Single substitutions in a minibinder against a Tuberaceae FAS1 domain protein

The target was a FAS1 domain-containing protein from Tuberaceae, the truffle family, and the sequence used may represent just one domain of it. The binding site spanned several short helical stretches and the loops beside them, mixing hydrophobic, polar and charged side chains. The binder was a 65-residue design with two helices.

Target sequence: MSTSTAPGTPPGPPLLADVLPLDKSISVFSGFTRSVESISTRVSDGETNTTVLAPTNYAISKLPRKPWESPDDEGAGGNVLSEIYKGLGGEDRAGRNLRRFVEAHCLAENPWAEGVKVETLAGRVVWWAWEGGVKKIFPDGVEVEERMNEASNGQVWILKGVINY

Starting binder sequence: SLRKLILRLAIRNMKKAISPEKFFISELIANGPSSEDEKQNLKDAQERLAAYQKELKRLQEAYAQ

A model of the two together, with the target as the first chain:
Amino acid sequence: MSTSTAPGTPPGPPLLADVLPLDKSISVFSGFTRSVESISTRVSDGETNTTVLAPTNYAISKLPRKPWESPDDEGAGGNVLSEIYKGLGGEDRAGRNLRRFVEAHCLAENPWAEGVKVETLAGRVVWWAWEGGVKKIFPDGVEVEERMNEASNGQVWILKGVINY
Amino acid sequence: SLRKLILRLAIRNMKKAISPEKFFISELIANGPSSEDEKQNLKDAQERLAAYQKELKRLQEAYAQ
């Protein structure tokens, strides 16, 4: 929460970290942003600009594989020694998957102009454009709801689907 | 032993999948599922949690032997 320094000074908008918990339609994604240290730090940092592309709880519930689950190809064909080595380093599989998921839904660019290609924090290239009167994020074609939440260090866009991660 | 190490890592991974599943269920309940699709999504999540807990128990029993 942003604080006023004196009476009569207009308060600025709150930080992304303050805005994210307020929208119950994205409460699952918001919770995941708090569990990913790099993102939790970033959304609390007033010196950064971030566009958060937050899937709704409904969009997450429709995923055939939830973000905390292992990708099938990673688990089935993986090197057993590599998995043991990663485990000894302290990083669990669910934590890796959640980090990848959350980072794929954050951009280090705000404002984000139509048609401009940007890498997500997970390294995938995305752009948005109007298609048939609806804002969509490409290449996946994910529809963006008309409402969005403004913060002092960025914006939260509400997605009807999930960006590929 | 390698077997015990593999089981220990599998147990840790299962416990770590249980936590976000429980959080997910809690948020779906809090939102109040109203459509049949939303109710089915909640039921599927609850079934998934039960399967995780059953598998965790199986792994813990295997580790203890």

All structures and all gains or losses in binding came from computation, and none was checked by experiment.

In the starting model, the binder's first helix ran from target Ile84 and Gly87, past target Trp68, to target Ser27 and Val28. Its second helix faced target Tyr58, Ser61, Lys62 and Lys66. Each candidate carried one substitution in the binder and was compared with the parent sequence, meaning the best design up to that point, initially the starting one.

Candidate 1. The substitution p.Asp37Tyr fell in the second helix, where the aspartate lay against target Tyr58, hydrogen-bonded to it and formed a salt bridge with target Lys62. It was predicted to be severely damaging. The binder could no longer be placed reliably on the target, so no new contacts could be read. A bulky, neutral ring was probably a poor replacement for a compact carboxylate beside a hydroxyl and a lysine. The parent sequence was retained.

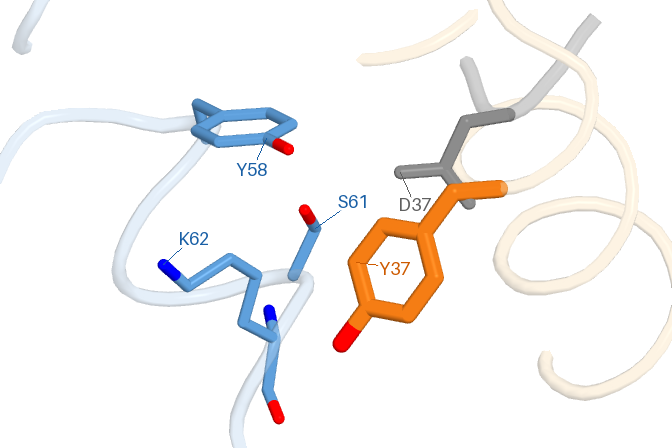
Binder p.Asp37Tyr is shown with target Tyr58, Ser61 and Lys62, with the old side chain in gray, the new one in orange and target residues in blue. Each close-up shows one of several predicted models, with close polar atoms joined by dashes; some don't hold up in repeat predictions, and the text doesn't count them.

Candidate 2. At the same position, p.Asp37Lys exchanged the acidic partner of target Tyr58 and Lys62 for a long, basic side chain. The predicted effect was again severely damaging, and no dependable binding arrangement emerged. Lysine cannot accept a hydrogen bond through its charged amine, and it would plausibly have been repelled by target Lys62. It was not carried forward.

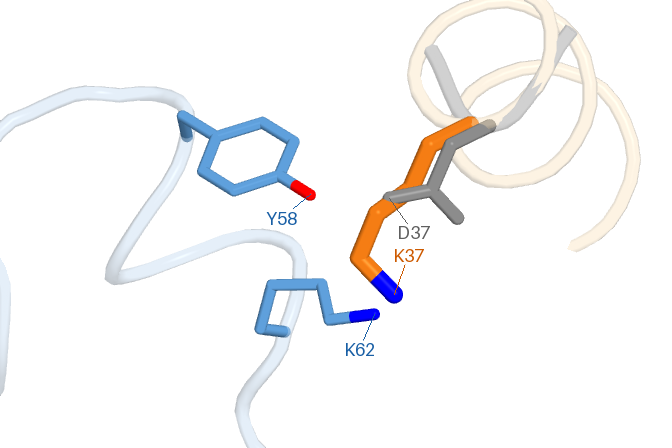
Binder p.Asp37Lys is laid onto the parent's pose beside target Tyr58 and Lys62.

Candidate 3. With p.Asp37Glu, the side chain that met target Tyr58 and Lys62 kept its charge and grew by one methylene group. This was predicted to be damaging, though less so than tyrosine or lysine. Glutamate preserved the hydrogen bond and close contact with target Tyr58 but lost the salt bridge to target Lys62. Together, these results suggested that the position suited an acid, and that aspartate's shorter reach fitted best. Asp37 stayed.

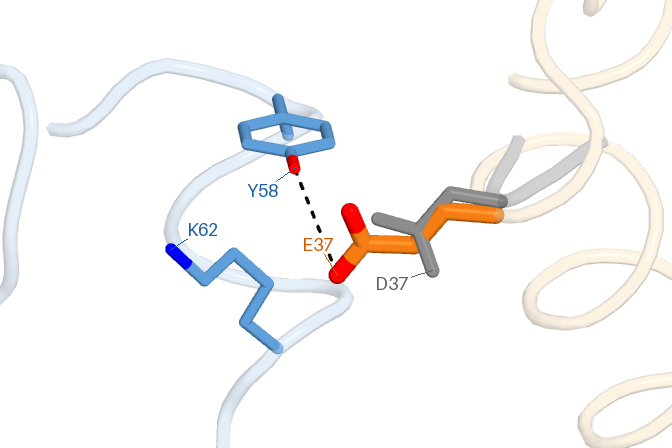
Binder p.Asp37Glu is shown with target Tyr58 and Lys62.

Candidate 4. In the first helix, p.Glu27Leu replaced a glutamate that hydrogen-bonded to target Ser27 and rested against both that serine and target Val28. Leucine was predicted to be highly damaging, leaving the binder without a well-defined position. Although it might have suited the valine, it had no polar group to offer the serine, and that missing hydrogen bond was a likely cause. The substitution was dropped.

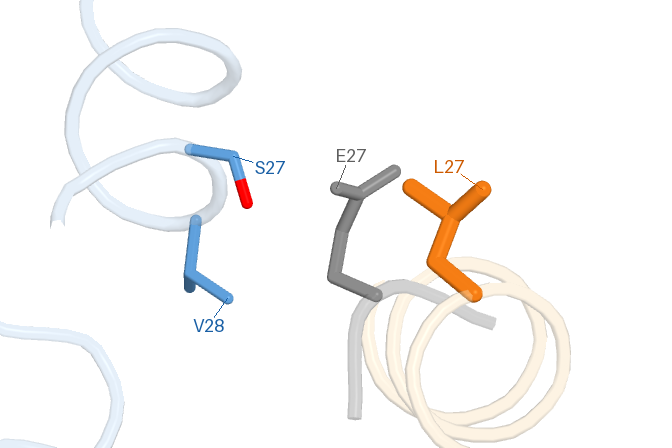
Binder p.Glu27Leu is overlaid on the parent's pose near target Ser27 and Val28.

Candidate 5. The substitution p.Asn41Thr altered a second-helix residue that touched target Ser61 and hydrogen-bonded to it. A strongly damaging effect was predicted. Threonine still touched target Ser61 and made a hydrogen bond to its backbone, while binder Arg48 lost its contact with target Lys66. The short, beta-branched side chain may have fitted this surface poorly and shifted the helix, but the contacts only partly explained so large a decline. The parent sequence was unchanged.

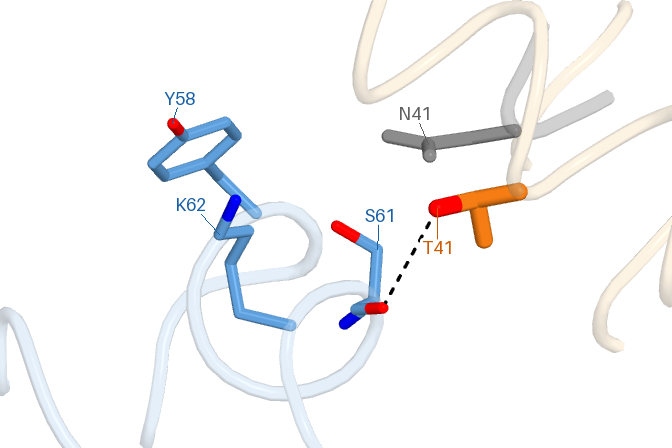
Binder p.Asn41Thr is shown with target Tyr58, Ser61 and Lys62.

Candidate 6. Leu28, in the binder's first helix, only grazed target Asn57, and p.Leu28Lys put a positive charge in its place. The substitution was predicted to be severely damaging, with no trustworthy model of the complex. So faint an original contact did not account for this. The leucine may have helped hold the binder's own helices together, a job for which a charged side chain is usually ill suited. Leu28 was kept.

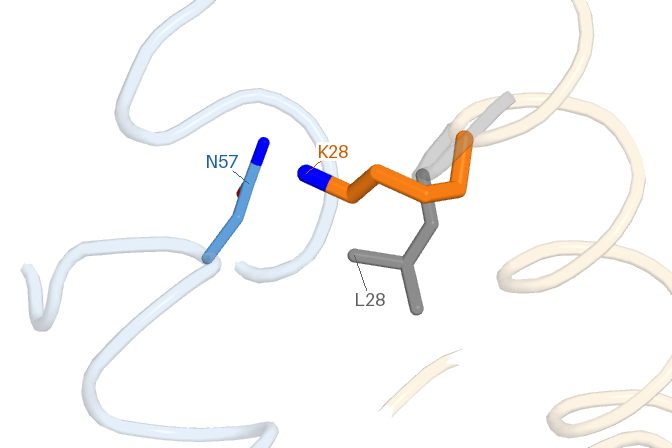
Binder p.Leu28Lys is laid onto the parent's pose next to target Asn57.

Candidate 7. In p.Phe24Asn, a small amide replaced a first-helix aromatic ring that nestled among target Val28, Ser61, Lys66 and Trp68. The prediction was a heavily damaging change, and the binder found no convincing placement. The ring had bridged separate parts of the site, and asparagine was probably both too small and too polar to fill that space. This candidate was set aside.

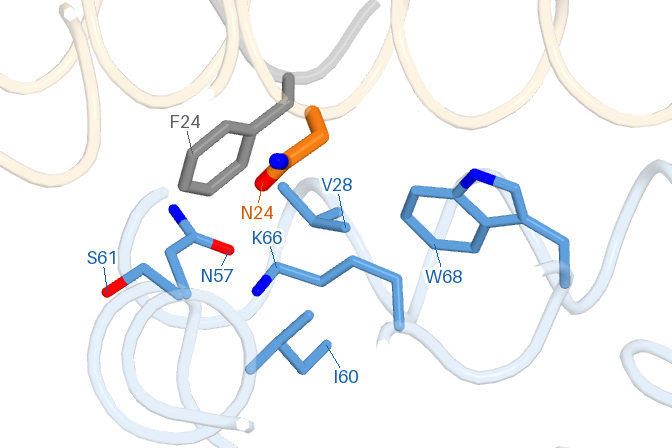
Binder p.Phe24Asn is shown with target Val28, Asn57, Ile60, Ser61, Lys66 and Trp68.

Candidate 8. The substitution p.Leu28Ser put a small hydroxyl side chain in place of the leucine that brushed target Asn57. It too was predicted to be severely damaging, and the binding geometry became uncertain. Both a long and a short polar residue had now fared badly here, which pointed to a need for hydrophobic bulk, although the target contacts offered no direct explanation. The starting design remained the parent sequence.

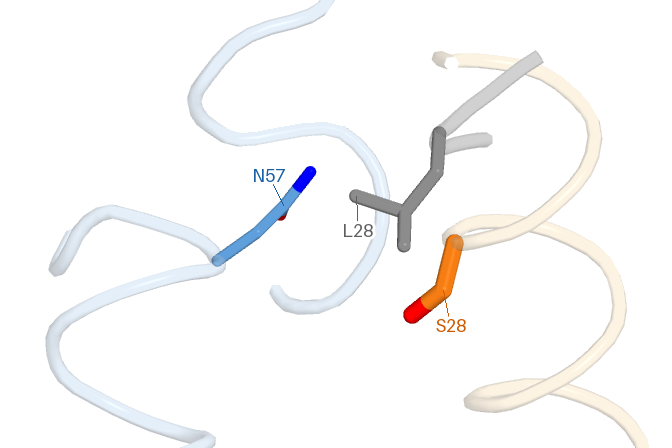
Binder p.Leu28Ser is shown beside target Asn57.

Candidate 9. With p.Asn41Phe, an aromatic ring replaced the second-helix asparagine that touched and hydrogen-bonded to target Ser61. This was predicted to be advantageous. The ring lay across target Tyr58, Ser61 and Lys62, covering more of that helix than asparagine or threonine had. Elsewhere, binder Leu9 traded target Ile84 for Leu88, and binder Asp37 lost its salt bridge to target Lys62. Broader nonpolar contact apparently outweighed the lost polar interactions, which also implied that the salt bridge was not indispensable. This candidate became the parent sequence.

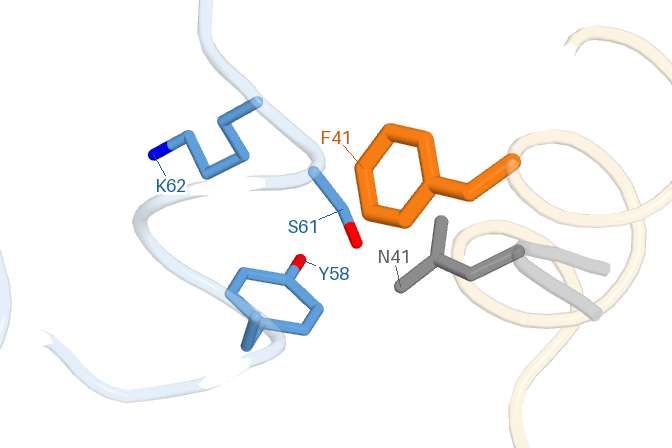
Binder p.Asn41Phe is shown with target Tyr58, Ser61 and Lys62.

Candidate 10. The substitution p.Leu28Ser was then made in the Phe41 parent, where the leucine lightly touched target Asn57 and Ser61. It was predicted to be damaging, by a smaller margin than before. Serine made no lasting contact with the target. Binder Glu21 also lost its hydrogen bond to target Trp68, and binder Glu27 no longer sat snugly against target Ser27. These more distant losses were consistent with Leu28 helping to position the first helix, so the leucine was retained.

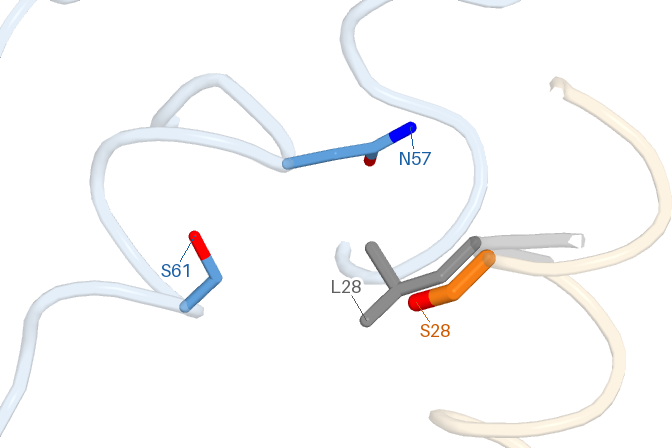
Binder p.Leu28Ser is shown with target Asn57 and Ser61.

Candidate 11. In the second helix, p.Gln46Lys changed a residue that had no persistent contact with the target. Lysine was predicted to be tolerated, performing about as well as the parent sequence. It did not engage the target either, though binder Leu9 lost contact with target Leu88 and binder Glu27 loosened against target Ser27. The position probably faced solvent, where either polar side chain would serve. The substitution was not adopted.

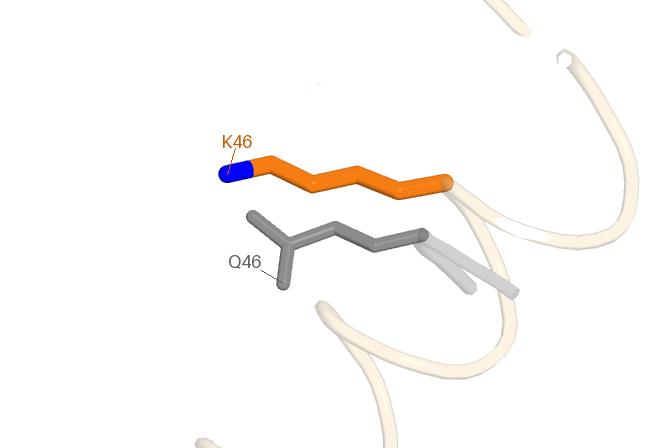
Binder p.Gln46Lys is shown with no target residue close enough to be drawn.

Candidate 12. The substitution p.Ala10Pro introduced proline into the first helix, at an alanine that made no steady contact with the target. The prediction was that it would be tolerated, with no clear gain or loss. The proline ring reached target Leu88. Proline lacks the amide hydrogen needed for regular helical hydrogen bonding, so the added contact may have been offset by strain in the helix. Ala10 remained in the parent sequence.

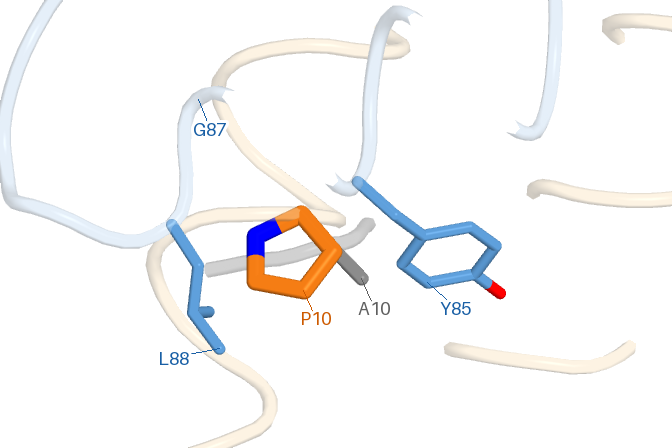
Binder p.Ala10Pro is shown with target Tyr85, Gly87 and Leu88.

Candidate 13. Further along the first helix, p.Pro20Phe replaced a proline that rested against target Trp68. Phenylalanine was predicted to be advantageous. It kept that contact and extended to target Ala94, Gly95 and Leu98. Binder Arg12 and Asn13 gained hydrogen bonds to the backbone of target Gly87 and Arg93, respectively, and binder Leu9 returned from target Leu88 to Ile84. Binder Glu21 lost its hydrogen bond to target Trp68 but also moved clear of the like-charged target Glu69. The ring probably filled a hydrophobic hollow that proline could not reach, and removing a mid-helix proline may also have helped. This candidate, carrying Phe20 and Phe41, became the parent sequence.

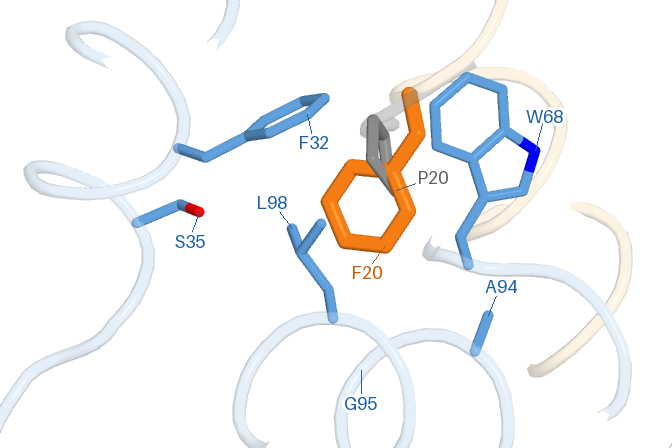
Binder p.Pro20Phe is shown with target Phe32, Ser35, Trp68, Ala94, Gly95 and Leu98.

Candidate 14. The substitution p.Ala30Ile enlarged a first-helix residue that had only marginal contact with target Lys24. It was predicted to be tolerated and left the design roughly level with its parent. Isoleucine formed no stable contact with the target, and binder Phe24 lost touch with target Ile60. The extra hydrophobic bulk seemed to have no surface to cover at this edge of the site, and it was not kept.

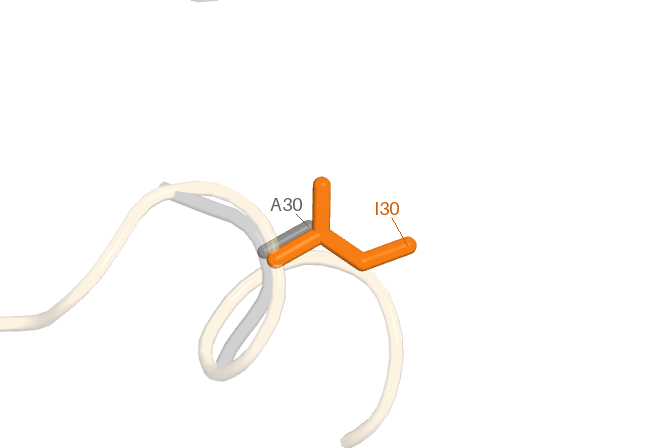
Binder p.Ala30Ile is shown with no target residue near enough to be drawn.

Candidate 15. With p.Glu27Tyr, a phenol ring replaced the glutamate that hydrogen-bonded to target Ser27 and lay against target Ser27 and Val28. A severely damaging effect was predicted, and the complex could not be modelled with confidence. Tyrosine can form hydrogen bonds, but its hydroxyl sits at the end of a rigid, bulky ring. Taken with the leucine result, this suggested that the position needed glutamate's flexible reach or its carboxylate. The parent sequence stood.

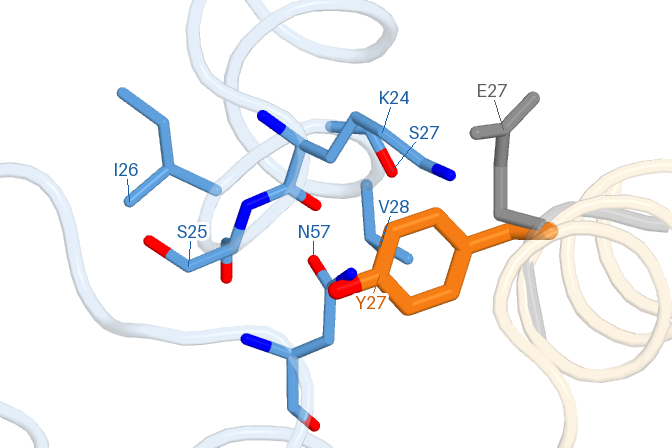
Binder p.Glu27Tyr is laid onto the parent's pose among target Lys24, Ser25, Ile26, Ser27, Val28 and Asn57.

Candidate 16. Near the end of the first helix, p.Asn31Asp added a negative charge to a residue that skimmed target Lys24, Ser25, Ser27 and Asn57. Aspartate was predicted to be tolerated, with essentially no net change. It formed a hydrogen bond to target Asn57. Such a bond at the rim of an interface competes with water, which may explain why it brought no benefit. The substitution was not carried forward.

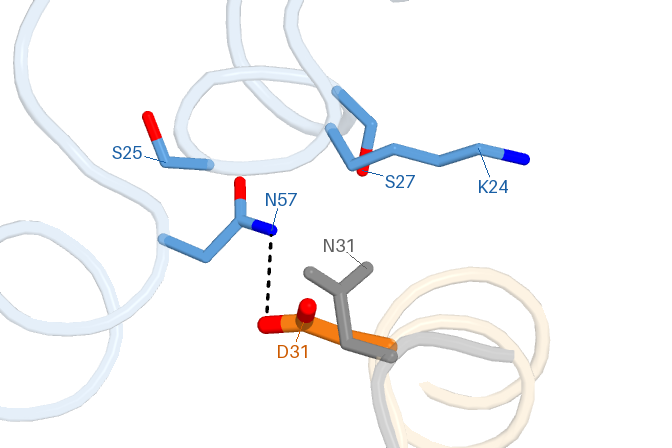
Binder p.Asn31Asp is shown with target Lys24, Ser25, Ser27 and Asn57.

Candidate 17. The substitution p.Asn31Thr placed a branched hydroxyl side chain at the same position, where asparagine loosely bordered target Lys24, Ser25, Ser27 and Asn57. This was likewise predicted to be tolerated. Threonine made only glancing contact with target Lys24, Ser27 and Asn57. The similar performance of asparagine, aspartate and threonine suggested that this position contributed little to predicted binding, and Asn31 was retained.

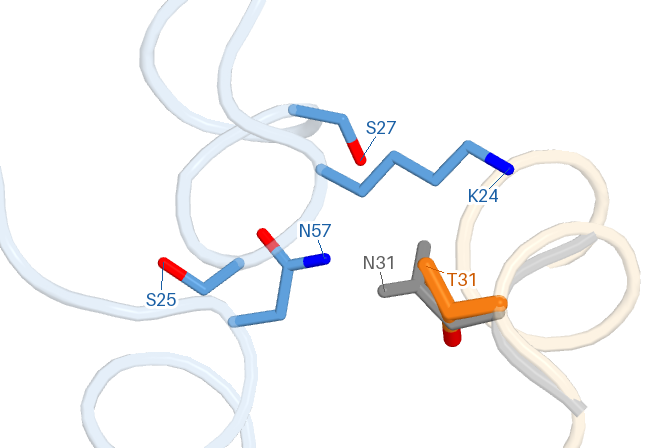
Binder p.Asn31Thr is shown with target Lys24, Ser25, Ser27 and Asn57.

The best design overall was candidate 13, which combined p.Pro20Phe and p.Asn41Phe. It was predicted to bind far better than the starting design, and its interface was modelled with confidence.

Final binder sequence: SLRKLILRLAIRNMKKAISFEKFFISELIANGPSSEDEKQFLKDAQERLAAYQKELKRLQEAYAQ

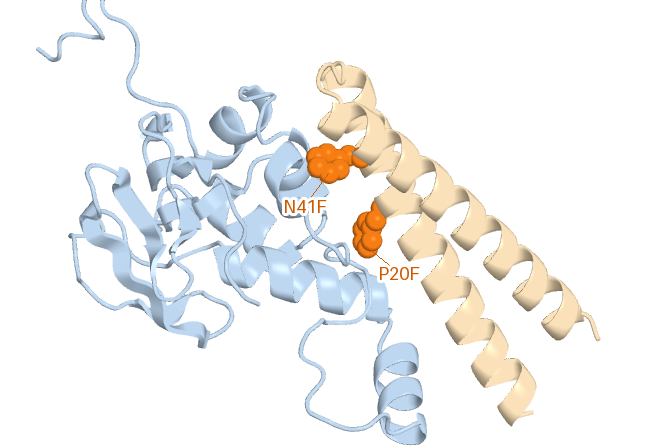
The whole final complex is shown with the target in pale blue, the binder in pale orange and the side chains that differ from the start as orange spheres.

For this target, the predictions favored large aromatic side chains at three binder positions. Phe20 covered target Trp68, Ala94, Gly95 and Leu98; Phe24 sat among target Val28, Ile60, Ser61, Lys66 and Trp68; and Phe41 lay across target Tyr58, Ser61 and Lys62. Beside these, they favored specific acidic residues: binder Glu27 hydrogen-bonded to target Ser27, and binder Asp37 to target Tyr58. Binder Leu28 was best left hydrophobic despite its slight contact with the target.

Other contacts supported the final model but were never varied, so their preferences remained unknown. Binder Ile6 and Leu9 met target Ile84, and binder Phe23 met target Val28, Gly31 and Phe32. Binder Arg12 formed a salt bridge with target Asp92, and binder Tyr52 hydrogen-bonded to target Trp68 and Glu69.

In the binder, the predictions argued against small polar residues at positions 24 and 41, lysine or serine at 28, leucine or tyrosine at 27, and a longer, bulkier or basic residue at 37. Positions 10, 30, 31 and 46 accepted the substitutions tried without benefit. The predicted gains came from extending aromatic rings over target surface that smaller side chains had left uncovered, while keeping the neighboring acidic residues in place.